User: The target is a DUF6197 family protein from Brucella.

Target sequence: MKLAPIECPAAALPVIVVLPPETPVSTVLRAARDLISVPERWTKWGYGFKEKPVNEEDAGEMASSKLTEATCFCSLGAIGAILGAERGFTEHSRAELMLEPAWTDATGEVASFNDHPMTTHADVLRMFNRAIRHAEAWEALALTH

Starting minibinder: MKEELKKLLDAREVDFLESDGHLDVVAMLKESVSKEEAEKKGKELAEALKNGRYALKDIYLFPDPDTKKIVSIIVAFKEKN

In silico complex, binder last:
């Protein structure tokens, strides 16, 4: 289900529907993945920026923005934006917890994986897809009690 | 093939997620299991899917955040050049 708004640059503000706190984790993760599904909406070195930085130095000079004003997000910023966080992600959210075991490196945090020089946009989307399946499995088991 | 894997692993569902030469095979378990049992199931899944096209990269065990028992397993492969 990939919508195709892709020809436009990501400079325009995305339309974000903030999800209620009781929203299933798999739905939160899908919304976050969809928000950053095009490369122009995904970034490194900060939760969100008004314009996508071209490298780490640019990101430092630009300084991260309020998520409501951002055009691009890192993986945690995307979750934060979907959950209505102003500037960062909600630490230890269920969505973040599901994301942690879905990345391929041995130790560290999701932010470190997202920002690693070798990490690609496709790598991040794969991490989200793994986490979504995990959340769905967890949710299915909860329904059966 | 999918149904055979579901029986092998006692899984509710087995999905194949392919992207950019990567293949993730996801087993969503019928019941949560110990880490030891999940590791065994992951190795069984990896062995059942062994072939010349894909190299095994990793096995991911996904815990229930509350109980820490494993609810799903992903075996990750990457296409050989």
């Amino acid at each position: 289900m990939k919508l195709a708004p892709i020809e436009c640059p990501a400079a325009a503000l995305p339309v974000i529907v903030v999800l209620p706190p009781e929203t299933p984790v798999s739905t939160v993760l899908r919304a976050a993945r969809d928000l950053i599904s095009v490369p122009e909406r995904w970034t490194k070195w900060g939760y969100g920026f008004k314009e996508k930085p071209v490298n780490e130095e640019d990101a430092g000079e630009m300084a991260s923005s309020k998520l409501t004003e951002a055009t691009c997000f890192c993986s945690l910023g995307a979750i934060g934006a979907i959950l209505g966080a102003e500037r960062g992600f909600t630490e230890h959210s269920r969505a973040e917890l599901m994301l942690e075991p879905a990345w391929t490196d041995a130790t560290g945090e999701v932010a470190s994986f997202n920002d690693h020089p070798m990490t690609t946009h496709a790598d991040v989307l794969r991490m989200f897809n793994r986490a979504i399946r995990h959340a769905e499995a967890w949710e299915a088991l909860a329904l059966t009690h | 093939m999918k149904e055979e894997l579901k029986k092998l692993l006692d899984a509710r569902e087995v999905d194949f997620l392919e992207s950019d030469g990567h293949l993730d095979v996801v087993a969503m378990l019928k019941e949560s299991v110990s880490k030891e049992e999940a590791e065994k199931k992951g190795k069984e899944l990896a062995e059942a899917l062994k072939n010349g096209r894909y190299a095994l990269k990793d096995i991911y065990l996904f815990p229930d955040p509350d109980t820490k028992k494993i609810v799903s397993i992903i075996v990750a492969f990457k296409e050989k050049n």

Model: All structures and binding effects here are predictions, and none of these binders has been made or tested.

User: What does S19→D do? S19, on the binder's first strand, only grazes target R126.

Model: It is predicted to be tolerated. D19 forms a salt bridge with R126 but brings no clear gain, so the starting design remains the running best.

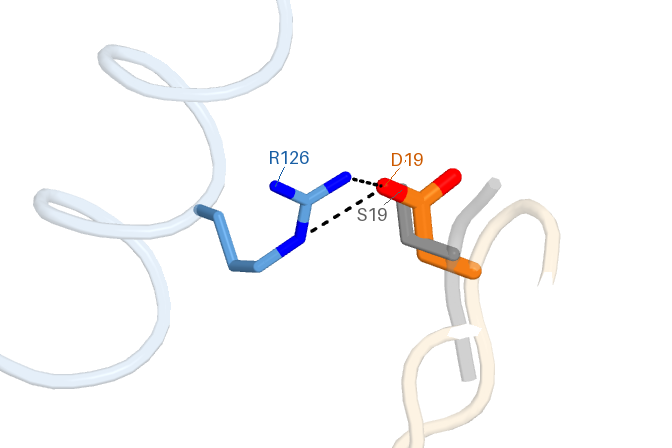
S19→D beside target R126, with the old side chain gray, the new one orange and target residues blue. Each close-up shows one of several predicted models, with close polar atoms joined by dashes; the text goes by what most predictions agree on, which may be fewer bonds.

User: What about L61→V + P63→Q + V71→M? On strand 3, L61 brushes target P101, while P63 rests on it and hydrogen-bonds through its backbone to target H134. V71, on strand 4, lies against target W138 and L141.

Model: Together they are predicted to be severely damaging. V61 gains a backbone hydrogen bond to target A102, but Q63 has no steady contact, M71 loses L141, and binder P65 leaves target M98 and W138. Losing the rigid proline may unsettle this stretch, though the round doesn't isolate it.

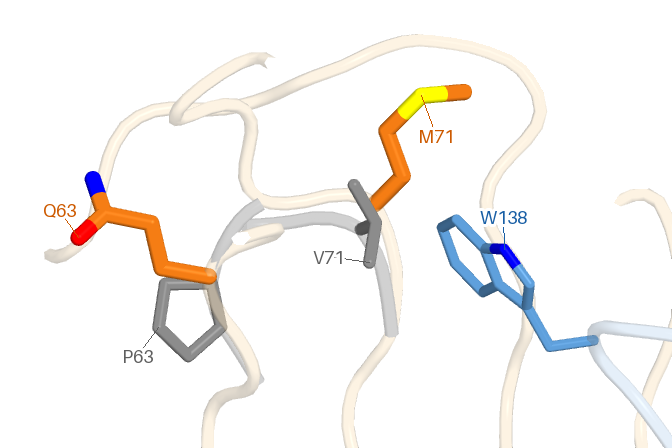
V71→M and P63→Q with target W138, the old binder overlaid on the new pose.

User: And K30→R, in a loop that skims target L141?

Model: Predicted binding is essentially unchanged. R30 keeps the positive charge and is just as peripheral.

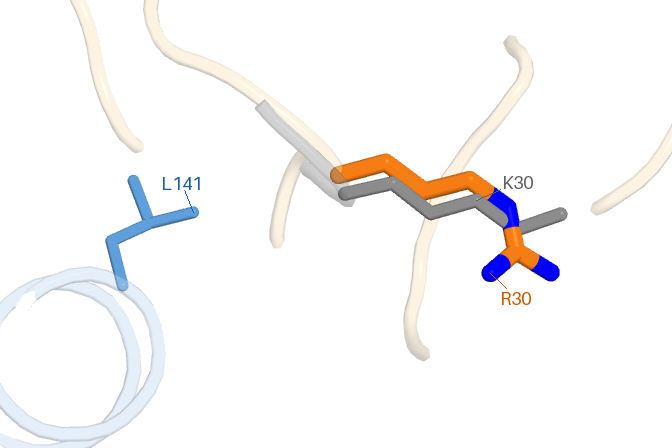
K30→R near target L141.

User: M28, on strand 2, sits against target E136 and A137. How does M28→W fare?

Model: It is expected to be a far weaker binder, with no reliable placement on the target. The rigid indole is probably too bulky to fit against this helix.

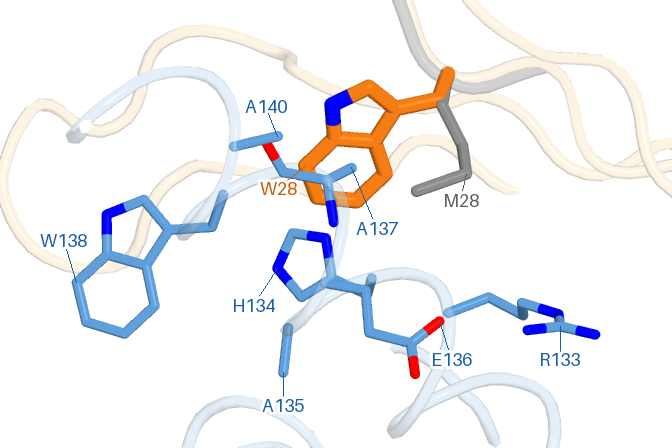
M28→W superimposed on the earlier pose, by target R133, E136, A137 and A140.

User: Take Y60→F + D64→G + V71→T. Y60, on strand 3, touches target W103, T104 and R130, hydrogen-bonding to the arginine. D64 hydrogen-bonds to target W138, and V71 contacts W138 and L141.

Model: This variant underperforms in silico. F60 touches target P101 and R130 without the hydrogen bond, and G64 and T71 make only faint contact. A loosened hold on W138 is a plausible cause.

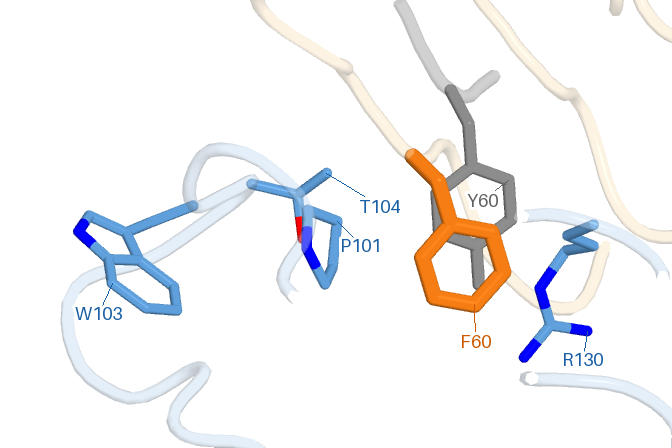
Y60→F among target P101, W103, T104 and R130.

User: How about S19→D + M28→H + Y60→M? The old residues meet target R126, E136 and A137, and W103, T104 and R130, respectively.

Model: The combination is predicted to be damaging. D19 pairs with R126, but binder H22 loses its hydrogen bond there. H28 retains only A137, and M60 only R130. Since D19 alone is tolerated, suspicion falls on the other changes.

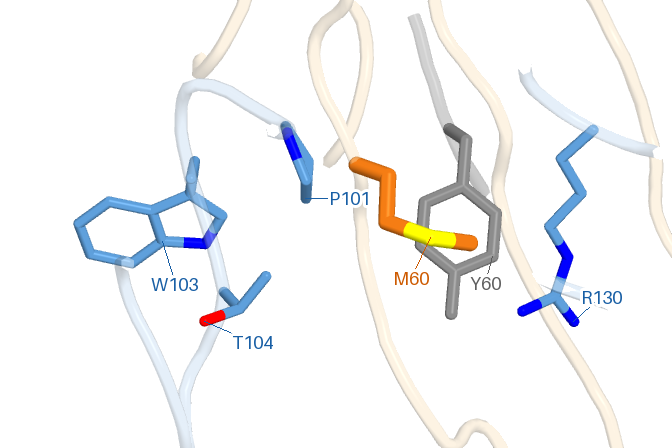
Y60→M with target P101, W103, T104 and R130.

User: What if Y60→M comes alone, replacing the tyrosine against target W103, T104 and R130?

Model: It outperforms the start in silico and becomes the running best. M60 gives up the hydrogen bond but keeps those neighbors and adds target A102, suggesting that a flexible nonpolar chain fits better than a ring. That makes H28 the likelier problem in the previous round.

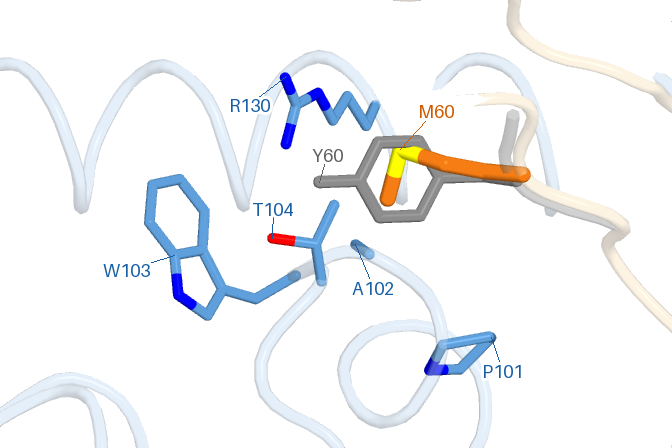
Y60→M against target P101, A102, W103, T104 and R130.

User: In this design M28 touches target R133 and A137. What happens with M28→K?

Model: The change is predicted to be tolerated, and the running best stands. K28 keeps both contacts and forms a salt bridge with target E136, but its charge also lies near R133. Attraction and repulsion may cancel.

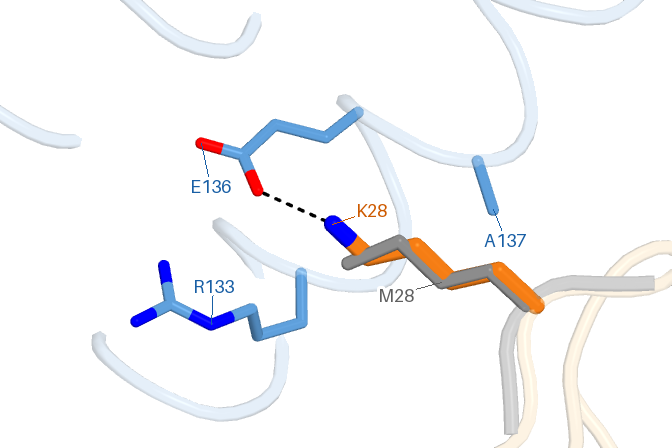
M28→K beside target R133, E136 and A137.

User: Consider D24→N + D58→P + P63→V. D24, on strand 2, forms a salt bridge with target R130. On strand 3, D58 touches target T104, and P63 engages target P101 and H134.

Model: A much weaker binder is expected, and no convincing complex emerges. Neutralizing D24, putting proline into a strand and removing P63 could each contribute.

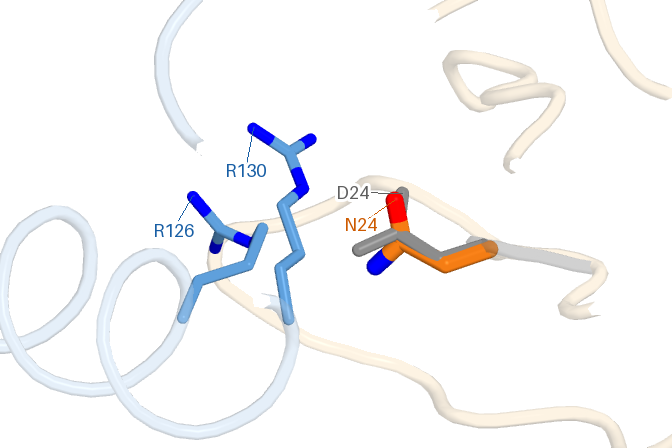
D24→N overlaid on the earlier pose, near target R126 and R130.

User: And D20→E + L29→M + E31→K? Loop residue D20 grazes target A122 and R126, while L29 on strand 2 and E31 in a loop brush target L141.

Model: They make no clear difference in silico and aren't kept. All remain at the fringe, which probably explains why even a charge reversal passes.

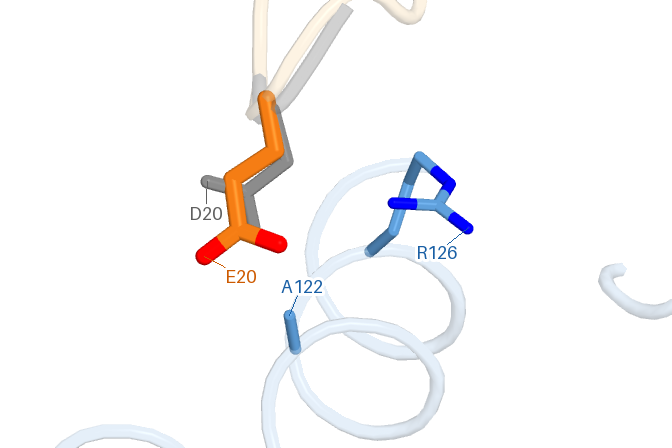
D20→E near target A122 and R126.

User: What comes of L17→D + M28→K + S72→T? L17, on strand 1, lies against target N129 and R133, M28 against R133 and A137, and S72, on strand 4, lightly meets target H134 and A137.

Model: The set is predicted to be advantageous and becomes the running best. D17 forms a salt bridge with R133, K28 pairs with target E136, and T72 hydrogen-bonds to H134. Binder L61 also gains a backbone hydrogen bond to target A102. K28 alone is neutral, so the benefit may come from its companions, perhaps with D17 offsetting the repulsion between K28 and R133.

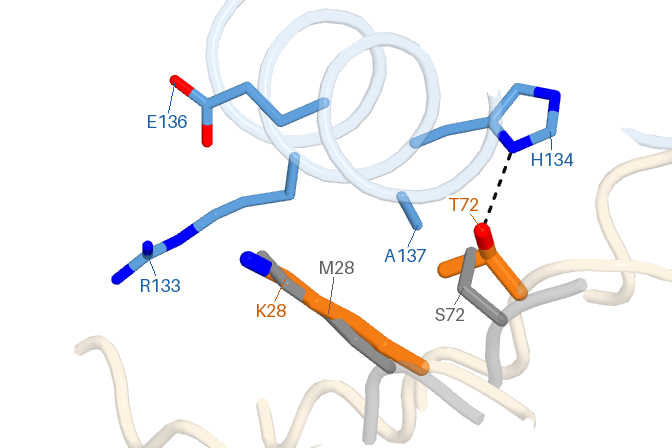
M28→K and S72→T with target R133, H134, E136 and A137.

User: A76, on strand 4, is just within reach of target R130. What does A76→K do?

Model: It is predicted to be highly damaging, leaving no dependable bound arrangement. A long, positive side chain would likely crowd and repel R130.

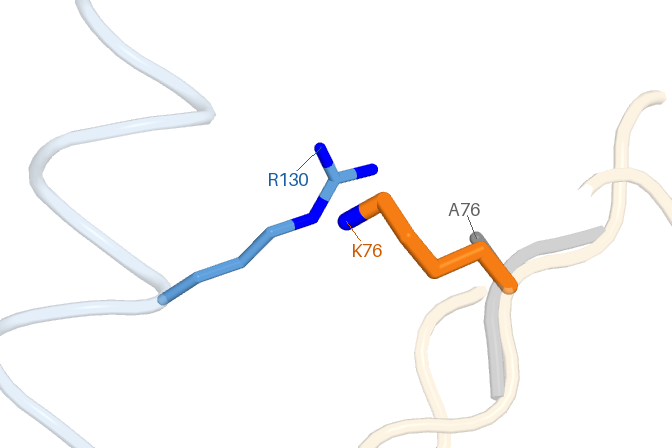
A76→K superimposed on the earlier pose, beside target R130.

User: What about T72→A, where the threonine leans on and hydrogen-bonds to target H134?

Model: Alanine is predicted to be tolerated, though the running best keeps T72. A72 only grazes target A137, and binder L61's backbone bond disappears too. Both hydrogen bonds seem dispensable, which points to D17 in the earlier gain without proving it.

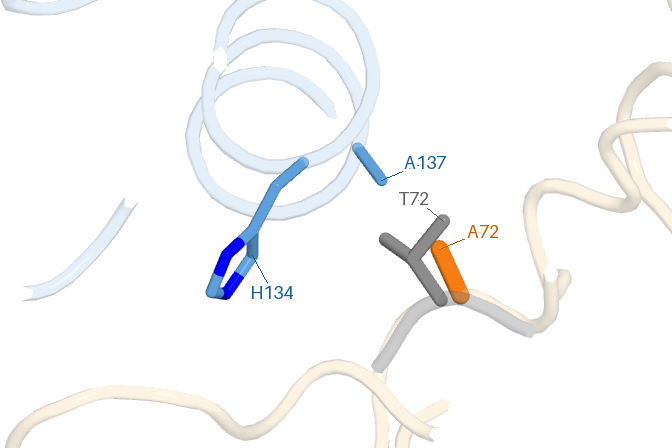
T72→A by target H134 and A137.

User: Take M60→F + D66→E + T72→S. M60 now touches target P101, W103 and R130, loop residue D66 pairs with target R94, and T72 bonds to target H134.

Model: The result is expected to be a weaker binder. E66 keeps the salt bridge, S72 loses the hydrogen bond, and F60 contacts target A102, W103, T104 and R130. With alanine tolerated at 72, the ring at 60 is a reasonable suspect, but the contacts don't settle it.

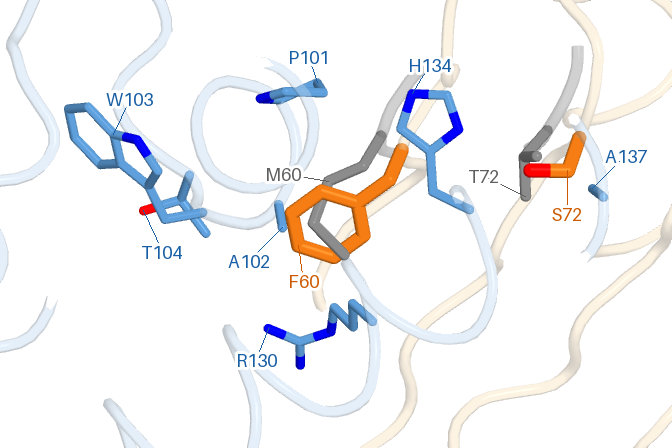
M60→F and T72→S with target A102, W103, T104, R130 and H134.

User: F62, on strand 3, nestles against target E100, P101 and H134. How does F62→Q do?

Model: It underperforms the running best in silico. Q62 still reaches P101 and H134 but loses E100, and binder L61 and P63 lose contact with target A102. An aromatic face probably suits the proline and histidine rings better than a polar amide does.

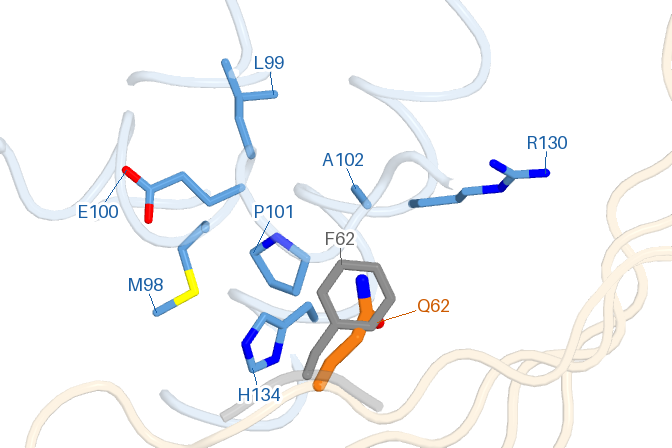
F62→Q among target E100, P101, A102 and H134.

User: And D24→Q, at the salt bridge with target R130?

Model: The prediction is that it is severely damaging, with no trustworthy docked structure. Both variants that put a neutral amide here fare very poorly, so the negative charge probably matters, although glutamine's extra length may also hurt.

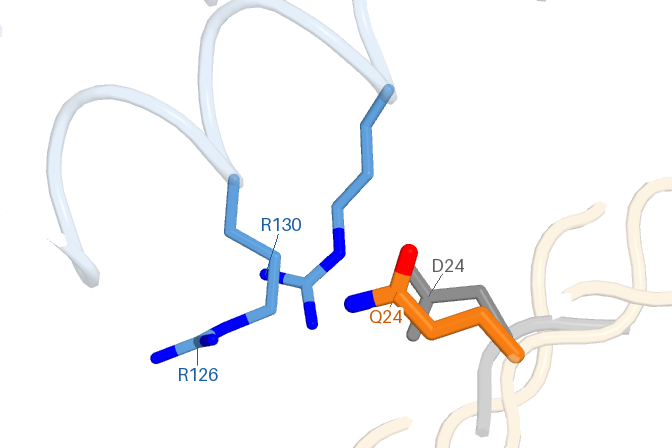
D24→Q overlaid on the earlier pose, with target R126 and R130.

User: What about L61→Q + F62→A + D64→M? L61's backbone bonds to target A102, F62 contacts target E100, P101 and H134, and D64 hydrogen-bonds to target W138.

Model: Expect a weaker binder. Q61 loses the backbone bond, A62 keeps only P101 and H134, and M64 touches W138 without a hydrogen bond. Binder D66 also separates from target R94. The result fits a need for the ring at 62, though the blame may be shared.

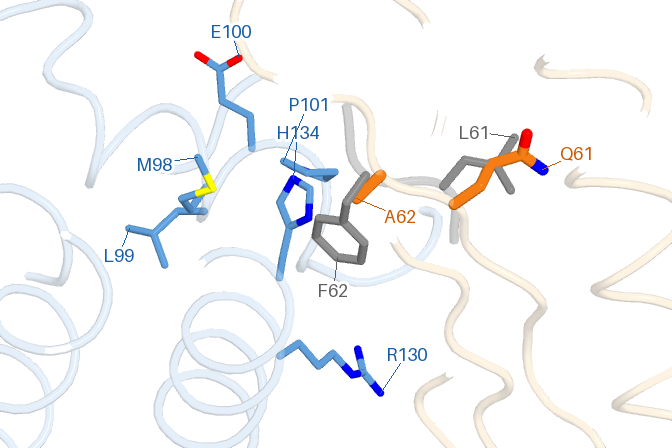
F62→A and L61→Q near target E100, P101 and H134.

User: I74, on strand 4, rests against target R130. What does I74→E do?

Model: It underperforms by a wide margin in silico. E74 forms salt bridges with target R130 and R133 and a hydrogen bond to target H134, yet binder D24 loses its close fit against R130 and K28 its pairing with target E136. Burying a charge in place of a nonpolar side chain probably costs more than the new bonds return.

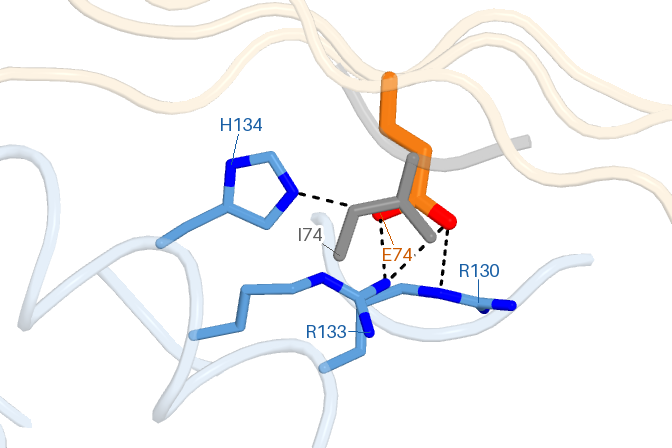
I74→E with target R130, R133 and H134.

User: Which design comes out best overall?

Model: The one carrying L17→D + M28→K + Y60→M + S72→T, which is expected to be a much stronger binder than the start.

Its sequence is: MKEELKKLLDAREVDFDESDGHLDVVAKLKESVSKEEAEKKGKELAEALKNGRYALKDIMLFPDPDTKKIVTIIVAFKEKN

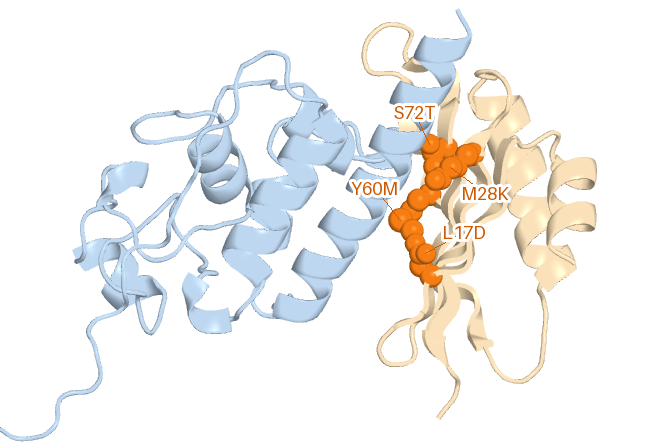
The final complex, with the target pale blue, the binder pale orange and the changed side chains as orange spheres.

User: What does this target want from a binder?

Model: The predictions favor acidic side chains facing its helix arginines: binder D24 for R130, and D15 and D17 for R133. Nonpolar contact matters alongside them, with I74 against target R130, flexible M60 by target P101 and W103, and aromatic F62 against target P101 and H134. Binder P63, D64, P65 and V71 cover the patch around target H134 and W138 and seem worth keeping, though the evidence there comes only from combined changes.

Methionine or lysine suits binder position 28, and 72 accepts threonine or alanine. The predictions argue against tryptophan at 28, a neutral amide at 24, lysine at 76 and glutamate at 74. An added salt bridge is no guarantee of a gain, and the changes tried at the fringe do little.